# Substitutions in an antibody Fv designed against a DUF59 domain-containing protein

The target is a DUF59 domain-containing protein from Chloroflexota.

Target sequence: MDNKDAIIEAINNVEHPAIAASLVDLGMVRDVEYQPEDQSVTLTLVLPFANILEHVRDYMVNSLYLAIQGAGGELVSVSLAQMTDEERQVFLQMEQENWRQ

Starting Fv, numbered sequentially along each chain: VH: EVQLQESGPSLVKPSQTLSLTCSVTGDSIKHGFWSWIRKFPGNKLEYMGYISFNGRTDYHPSLKSRISITRDTSKNQYYLQLNSVTTEDTATYYCASMLLAVWGAGTTVTVSS VL: DIVLTQSPATLSVTPGDSVSLSCRASQSVEEGLHWYQQKSHESPRLLIKYASQRMSGIPSRFSGSGSGTDFTLSINSVETEDFGMYFCQQAYSDPITFGGGTKLEIK

The predicted pose of the binder on its target:
């Protein structure tokens, strides 16, 4: 398995801490870039609202970091973005359908 | 189904340490954030602090000098210690996951001589 | 700390009435405001997250609105099971803080 493929698969398997769905399926991860020369990874974390509690955001970033590290990469940068209204509606529907509580 | 349950003494004397246990079922405390919250007589809620998935803690500044939150991941339990209590610490204590919006039933602790 | 001020402190109503509960933040929390219900001898239950997003299983008579500093929880046609305490909680900035609560009681 290519290191890039393993890293992408690891990212795809990271689930939201309160929603029984992956961050990728929720539309929360985009712009994943991999540099094969040093196995560094950059990505964008996409949030449904402009701000959330810092420690919750840090939890998700850490989950991505650990998944990438386990697959042989290193997460070196995370940019933040906000969902469009259309993306947020999809997110909210998935949240309601898959809430872990 | 995630469930949290508090246990510990209902009466503590002033100047002693209040020690409570939260037992968690249905999820592992190695994930997420696990909090203590108390409700005073008069219904005021105070967020006391949390222990995170990796054992890091964060405490409300007003309690930082006398609070300790610890965990035992093998028992899936986390703990509150509040030192040097006074009658002002009389409250109902809840353990909670604010991330999952799940609270224990609460345990009432009276601080009295 | 962000201070949340709830009003009124007590609201006495007859089942069937419609009511609005207010929560005002000392600074903007954008949409980062949640509403809880706590009935006697029960733990708090999350009703509304992010100002307006009703949680699964919460009756449609509950709705939330607002952003920034002014927020409203509305209950259309109050039912007998709705009596109890209601509080807001901000999820914008650490530390988490709660409002002082509104008691919804039978007239």
């Amino acid at each position: 398995m290519d290191n890039k493929d393993a890293i992408i698969e690891a990212i795809n398997n990271v689930e939201h801490p309160a929603i029984a769905a992956s961050l990728v399926d929720l539309g929360m991860v985009r712009d994943v870039e991999y540099q094969p020369e040093d196995q560094s990874v950059t990505l964008t974390l996409v949030l449904p609202f402009a701000n959330i509690l810092e420690h919750v955001r840090d939890y998700m970033v850490n989950s991505l970091y650990l998944a990438i590290q386990g697959a042989g990469g290193e997460l070196v940068s995370v940019s933040l973005a906000q969902m469009t209204d259309e993306e947020r509606q999809v997110f909210l529907q998935m949240e309601q359908e898959n809430w872990r509580q | 189904e995630v469930q949290l349950q508090e246990s510990g003494p209902s009466l503590v004397k002033p100047s002693q340490t209040l020690s409570l246990t939260c037992s968690v079922t249905g999820d592992s405390i190695k994930h997420g954030f696990w909090s203590w919250i108390r409700k005073f007589p008069g219904n005021k809620l105070e967020y006391m602090g949390y222990i995170s998935f990796n054992g890091r803690t964060d405490y409300h500044p007003s309690l930082k000098s006398r609070i300790s939150i610890t965990r035992d991941t093998s028992k899936n339990q986390y703990y509150l210690q509040l030192n040097s209590v006074t009658t002002e610490d009389t409250a109902t204590y809840y353990c909670a996951s604010m991330l999952l919006a799940v609270w224990g039933a609460g345990t009432t602790v009276t601080v009295s001589s | 700390d962000i201070v949340l001020t709830q009003s009124p402190a007590t609201l006495s109503v007859t089942p069937g009435d419609s009511v609005s509960l207010s929560c005002r933040a000392s600074q903007s929390v954008e949409e980062g405001l949640h509403w809880y219900q706590q009935k006697s001898h029960e733990s708090p239950r999350l009703l509304i997250k992010y100002a307006s997003q009703r949680m699964s299983g919460i009756p449609s008579r509950f709705s939330g609105s607002g952003s920034g500093t002014d927020f409203t929880l509305s209950i259309n046609s109050v039912e007998t099971e709705d009596f109890g305490m209601y509080f807001c909680q901000q999820a914008y900035s650490d530390p988490i803080t709660f409002g002082g609560g509104t008691k919804l009681e039978i007239k």

All structures and all changes in binding described here are predictions, not measurements.

## Heavy D58Y and light E30D

The mutant with heavy D58Y and light E30D ranks worse than the starting Fv, which remains the working design. Heavy D58, in CDR-H2, has no stable contact with the target, and light E30, in CDR-L1, only grazes target A50 and N51. The mutant cannot be placed reliably, so the cause is unclear.

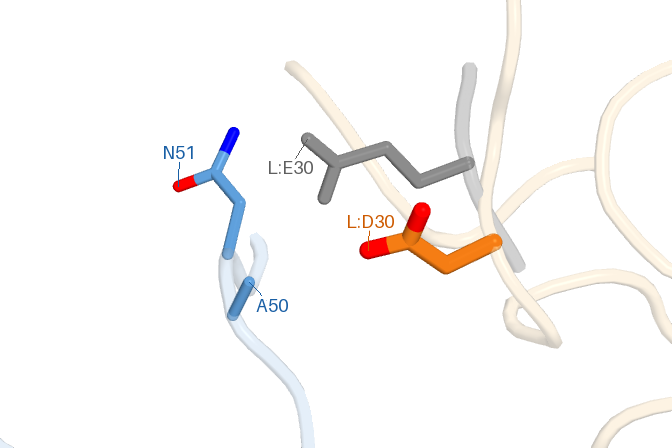
Light E30D beside target A50 and N51, with the old side chain in gray, the new one in orange and target residues in blue. Only one of the repeated predictions is pictured each time, with dashes for its possible hydrogen bonds; the text counts only contacts that most of the models share.

## Heavy F53M with light Y92F and D94S

Heavy F53M with light Y92F and D94S is expected to hurt badly and is dropped. In the working design, heavy F53 rests against target Y59 and N62. In CDR-L3, light Y92 lies against target N51 and hydrogen-bonds to it through its own backbone, while light D94 hydrogen-bonds to target H55. The mutant's pose is uncertain, and the loss cannot be traced to one substitution.

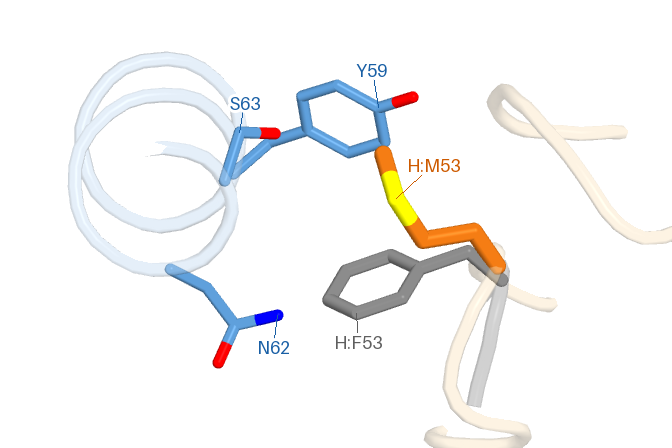
Heavy F53M with target Y59, N62 and S63, the mutant overlaid on the earlier design's pose.

## Heavy F53P

On its own, heavy F53P is predicted to be harmless, but it offers no gain and is not kept. Proline retains the contact with target Y59 and gives up N62. Elsewhere, heavy L100 meets target W99, and light K49 stops packing against target E95. The aromatic ring appears dispensable at this CDR-H2 position.

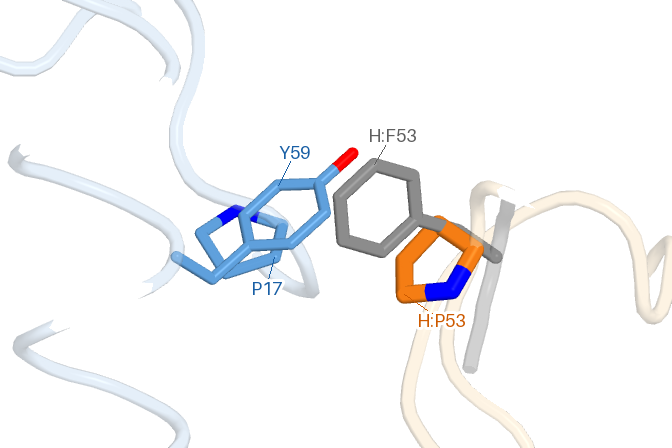
Heavy F53P with target P17 and Y59, the old binder overlaid on the new pose.

## Light A91V

Light A91V ranks worse and is set aside. Both alanine and valine touch target L53 from CDR-L3, and light D94 is no longer close to the like charge of target E54. These contacts do not explain the decline, although valine's branched shape may fit the loop poorly.

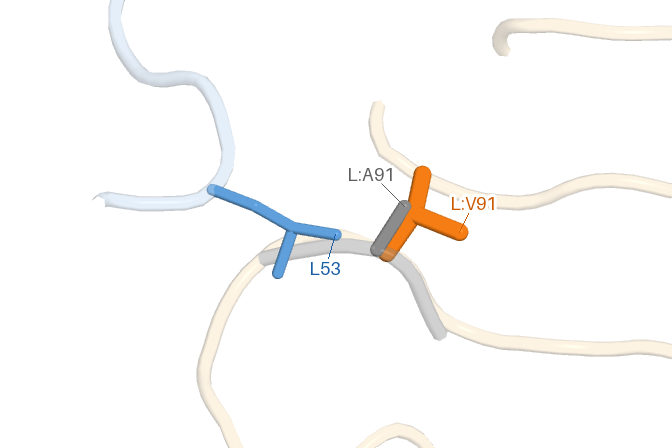
Light A91V next to target L53.

## Heavy A101G with light A91E and D94W

Combining heavy A101G with light A91E and D94W is computed to be very unfavorable, so the working design stands. Originally, the backbone of heavy A101 in CDR-H3 hydrogen-bonds to target Q101, light A91 touches target L53, and light D94 bonds to target H55. Tryptophan lacks the carboxylate suited to that histidine, but with no reliable model of the complex this is only one possible cause.

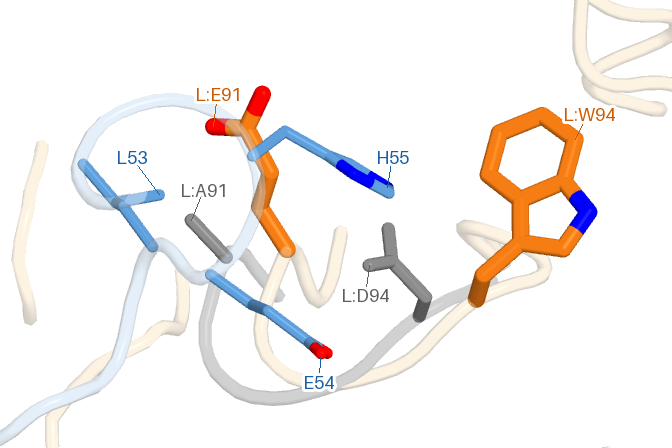
Light D94W and A91E with target L53, E54 and H55.

## Light Y50V and S93I

Light Y50V and S93I together rank far worse and are discarded. Light Y50, in CDR-L2, lies against target F49, whereas light S93, in CDR-L3, only brushes target L53. Valine would offer the phenylalanine much less surface than an aromatic ring does. The mutant has no dependable pose, however, and either substitution could be responsible.

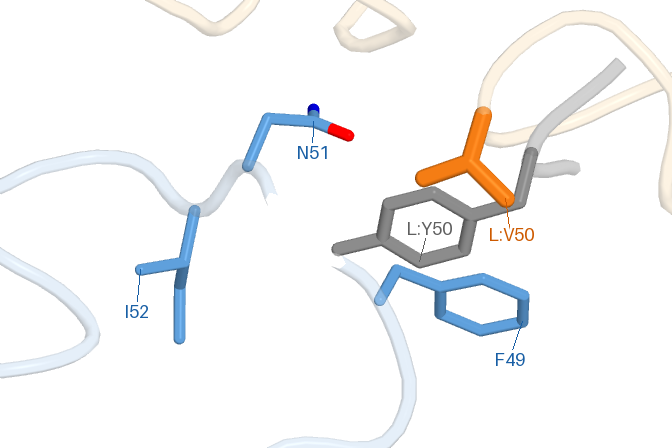
Light Y50V with target F49, N51 and I52.

## Light S93G

Light S93G alone is predicted to be very harmful and is not adopted. The serine's faint contact with target L53 hardly accounts for this, and the mutant cannot be positioned with confidence. Glycine may loosen CDR-L3 between light Y92 and D94, both of which hydrogen-bond to the target.

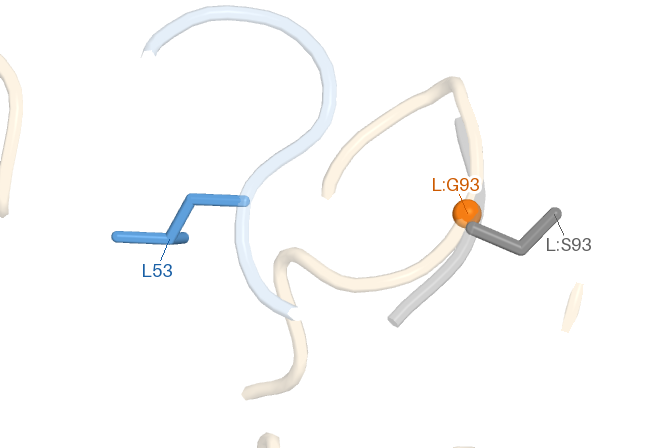
Light S93G near target L53.

## Light S56H, Y92K and S93N

The light-chain trio S56H, Y92K and S93N is expected to hurt, and it too is dropped. Light H56 in CDR-L2 and light N93 merely skim target Q96 and L53, respectively, as the serines do. Light K92 still lies against target N51 but lacks the backbone hydrogen bond. Light D94 also loses its bond to target H55, and light K49 its packing against target E95. A shift in CDR-L3 could underlie the lost hydrogen bonds.

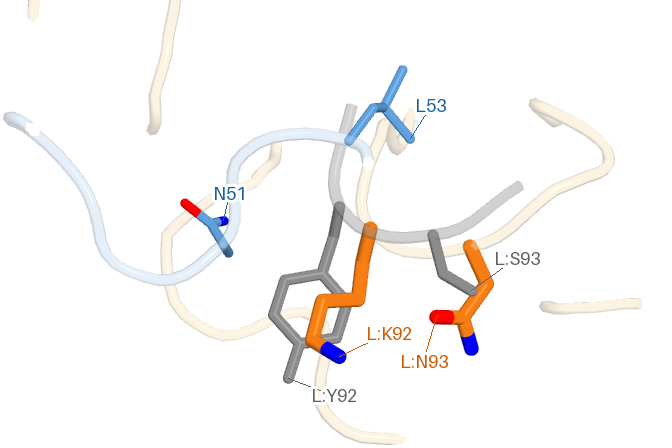
Light Y92K and S93N with target N51 and L53.

## Heavy L100Y with light Q53E and Y92H

Heavy L100Y with light Q53E and Y92H ranks far below the working design and is not kept. Before substitution, heavy L100 in CDR-H3 sits against target A18 and R100, light Q53 in CDR-L2 against target L92, and light Y92 against target N51. Three separate contact sites change at once, and the uncertain pose cannot show which matters.

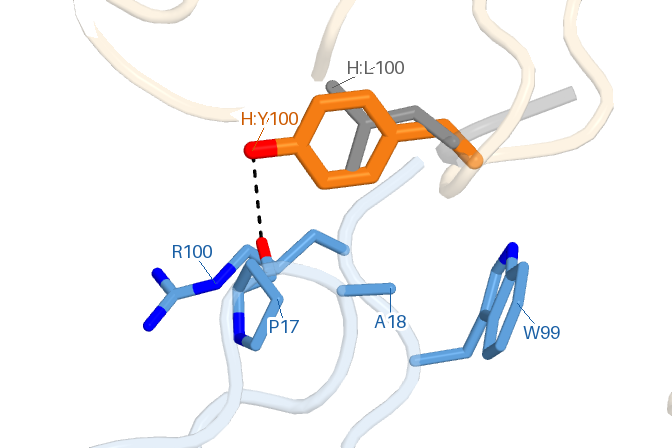
Heavy L100Y with target P17, A18, W99 and R100.

## Light K49R, Y50R and D94E

Light K49R, Y50R and D94E are jointly computed to be highly unfavorable, leaving the working design unchanged. Light K49, a framework residue, forms a salt bridge with target E95, while light Y50 meets target F49 and light D94 bonds to target H55. Two substitutions conserve charge but alter reach, and the other removes an aromatic ring. No trustworthy pose is available to separate these effects.

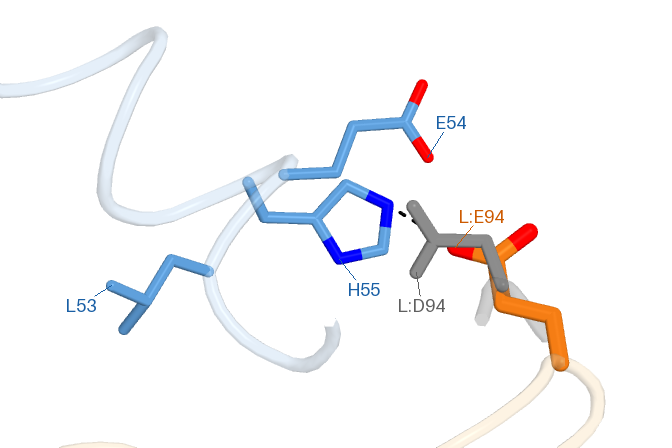
Light D94E with target L53, E54 and H55.

## Heavy L100N and light G32L

The pair heavy L100N and light G32L ranks better, and this mutant becomes the working design. Where leucine only packs against target A18 and R100, heavy N100 hydrogen-bonds to the backbone of both and still touches A18. An amide is well suited to exposed backbone in these target loops. In CDR-L1, light L32 supplies a hydrophobic contact with target F49 that glycine lacks.

Nearby, light E30 gains a hydrogen bond to the backbone of target N51. Light Y50 bonds to target E95 and takes over the contact with target L92 from light Q53. Either substitution, or both, could drive the predicted gain.

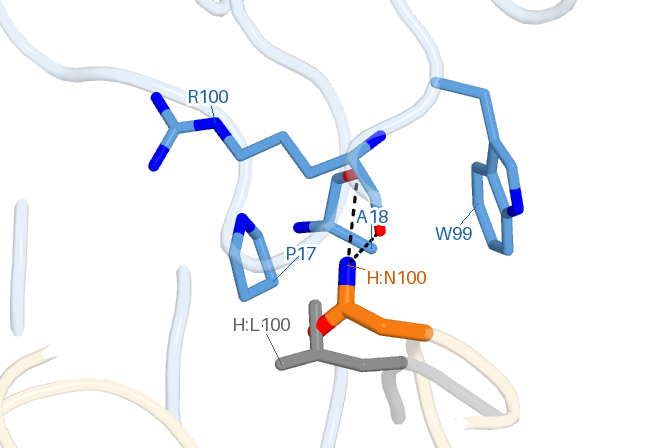
Heavy L100N with target P17, A18, W99 and R100.

## Light E30D and D94Y

Light E30D with D94Y is predicted to be very harmful and is discarded. In the working design, light D94 hydrogen-bonds to target H55 and to the backbone of target E54 and H55. Tyrosine keeps the packing against target L53 and H55 but makes none of these bonds. The shorter light D30 likewise loses glutamate's bond to the backbone of target N51 and only grazes A50 and N51. Lost polar contacts plausibly explain the decline.

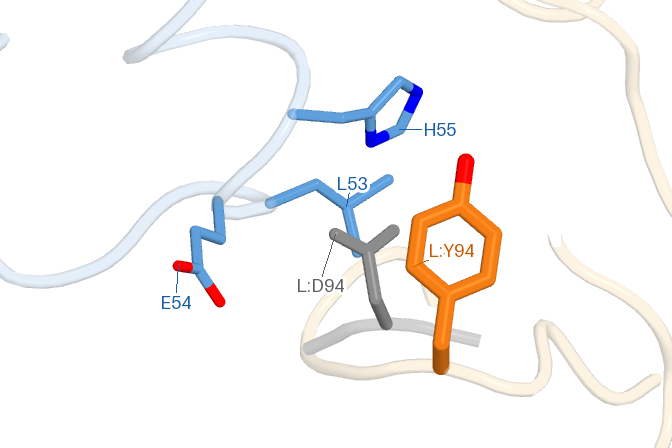
Light D94Y with target L53, E54 and H55.

## Light D94W

By itself, light D94W ranks far worse and is not carried forward. Tryptophan makes only a marginal contact with target L53, and the aspartate's hydrogen bonds disappear. Removing the like charge beside target E54 does not compensate. Backbone NH groups at the start of a helix are good partners for a short carboxylate, which may be why aspartate suits target E54 and H55.

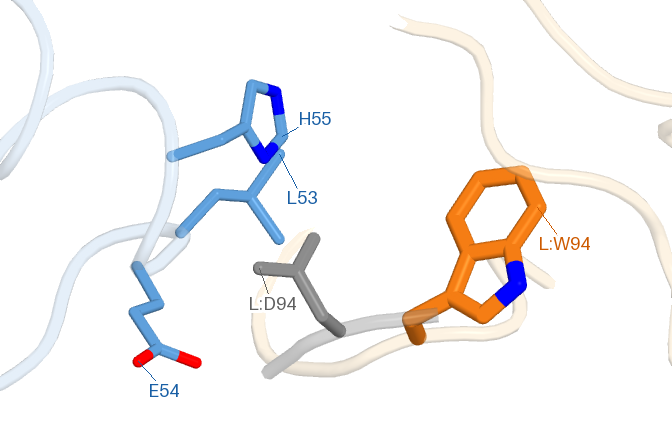
Light D94W with target L53, E54 and H55.

## Light Y92R and D94E

Pairing light Y92R with D94E is expected to hurt considerably, and the working design is retained. Light R92 touches target N51 without the former backbone hydrogen bond. Light E94 still bonds to target H55 but no longer to the backbone of E54 and H55. Farther away, heavy N100 loses its bond to target A18. Charge alone may be insufficient at light position 94, though the arginine could share the blame.

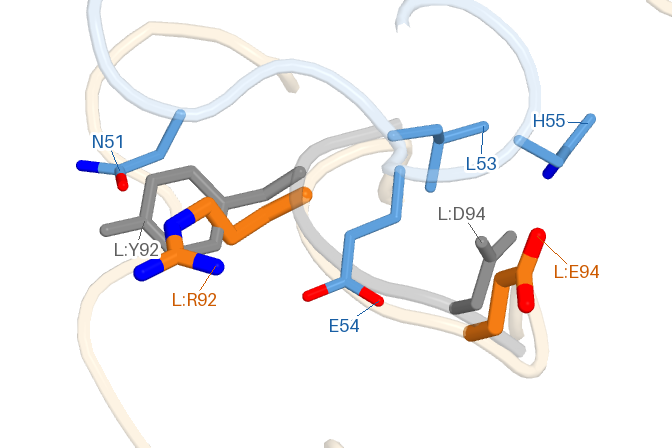
Light D94E and Y92R with target N51, L53, E54 and H55.

## Heavy L99F with light L32I and Y92L

Heavy L99F with light L32I and Y92L is computed to be strongly unfavorable and is dropped. Heavy L99, in CDR-H3, nestles against target P17 and V56, whereas phenylalanine meets target W99 instead. Light I32 keeps target F49, and light L92 keeps target N51 but not the backbone hydrogen bond. Heavy F33 loses target Y59, and heavy N100 its bond to target A18. The larger ring may displace the heavy-chain loops, but its effect is not isolated.

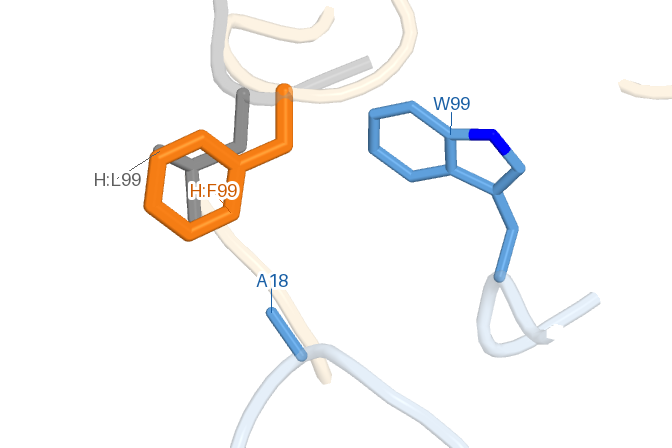
Heavy L99F with target A18 and W99, the old binder overlaid on the new pose.

## Heavy F53P

Heavy F53P, now made alongside heavy N100 and light L32, is predicted to be helpful and joins the working design. Proline again keeps target Y59 and gives up N62. This time heavy F33 gains a contact with target P17, heavy N100 packs against target R100, and light S93 hydrogen-bonds to target E54, while light R54 loses a backbone bond to target Q96. The compact residue may let the Fv settle differently. Since the same substitution is neutral in the starting Fv, its value seems to depend on the background.

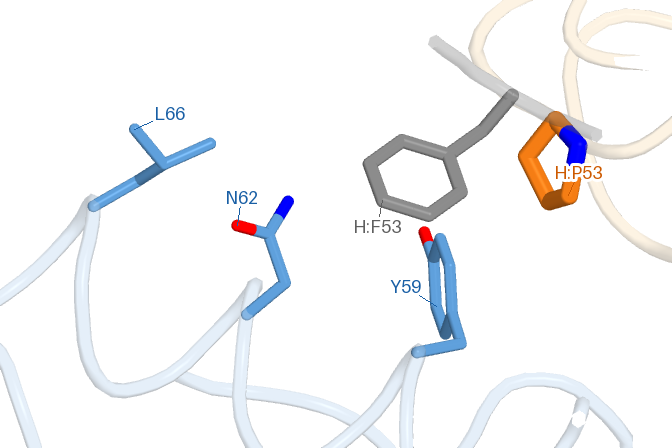
Heavy F53P with target Y59, N62 and L66.

## Light E30D

Alone, light E30D ranks about level with the working design, so glutamate stays. Light E30 lies against target A50 and hydrogen-bonds to the backbone of A50 and N51, whereas aspartate scarcely reaches A50. These bonds evidently add little here. That points toward D94Y as the main cost in the earlier E30D and D94Y mutant, although the backgrounds differ.

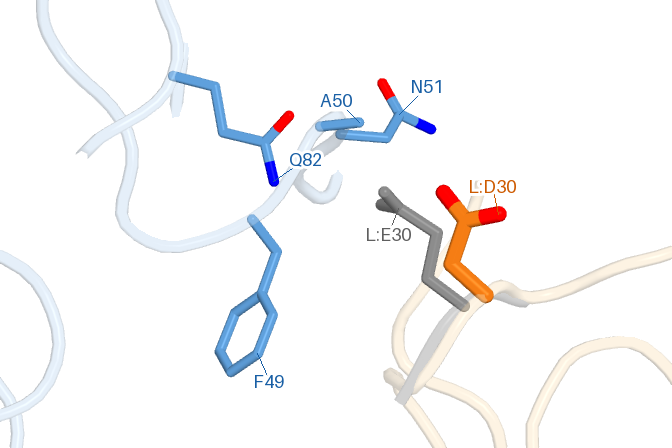
Light E30D with target F49, A50, N51 and Q82.

## Heavy H31S and G32T with light A91D

Heavy H31S and G32T with light A91D are expected to help, and all three enter the working design. In CDR-H1, heavy T32 hydrogen-bonds to the backbone of target P17, which glycine only grazes. Heavy S31 brushes target P17 and R100, where histidine has no stable contact. Light D91 touches target L53 as alanine does, so that position can accommodate more than a methyl group.

Target W99 gains a hydrogen bond with the backbone of heavy L99 and contacts with heavy A101 and light L46, while light E30 loses its bond to target N51. The threonine hydroxyl and the closer fit around target W99 are plausible contributors, but no substitution can be credited alone.

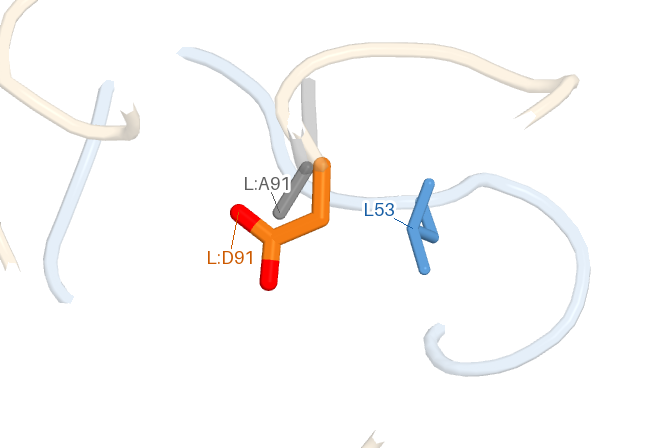
Light A91D next to target L53.

## The final design and what the target favors

The best design overall carries heavy H31S, G32T, F53P and L100N with light G32L and A91D. It ranks far better than the starting Fv, and its interface is predicted with confidence.

Final Fv: VH: EVQLQESGPSLVKPSQTLSLTCSVTGDSIKSTFWSWIRKFPGNKLEYMGYISPNGRTDYHPSLKSRISITRDTSKNQYYLQLNSVTTEDTATYYCASMLNAVWGAGTTVTVSS VL: DIVLTQSPATLSVTPGDSVSLSCRASQSVEELLHWYQQKSHESPRLLIKYASQRMSGIPSRFSGSGSGTDFTLSINSVETEDFGMYFCQQDYSDPITFGGGTKLEIK

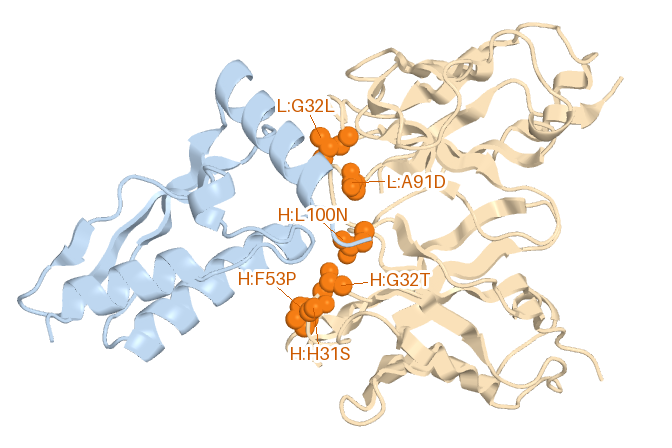
The final complex, with the target in pale blue, the binder in pale orange and side chains that differ from the start as orange spheres.

The predictions favor small polar side chains that reach the target's exposed backbone. The clearest case is aspartate at light 94, against target E54 and H55. Asparagine at heavy 100 bonds similarly to target A18 and R100, and threonine at heavy 32 to target P17, though each arrives with other substitutions.

Hydrophobic contacts surround these bonds. The favored models place light L32 and Y50 against target F49, heavy L99 against target P17, A18 and V56, and heavy F33 against target P17, H55 and Y59. Proline suffices at heavy 53 beside target Y59. Light K49 supplies a positive charge for target E95 and, with light L46 and heavy A101, packs around target W99.

The predictions argue against tryptophan at light 94, glycine at light 93 and valine at light 91. Every mutant that replaces light D94, Y92 or Y50 ranks worse, although the tyrosines are only changed in combination. The safest course in these models is to preserve CDR-L3 from Y92 to D94, including the aspartate despite its like-charged neighbor on the target.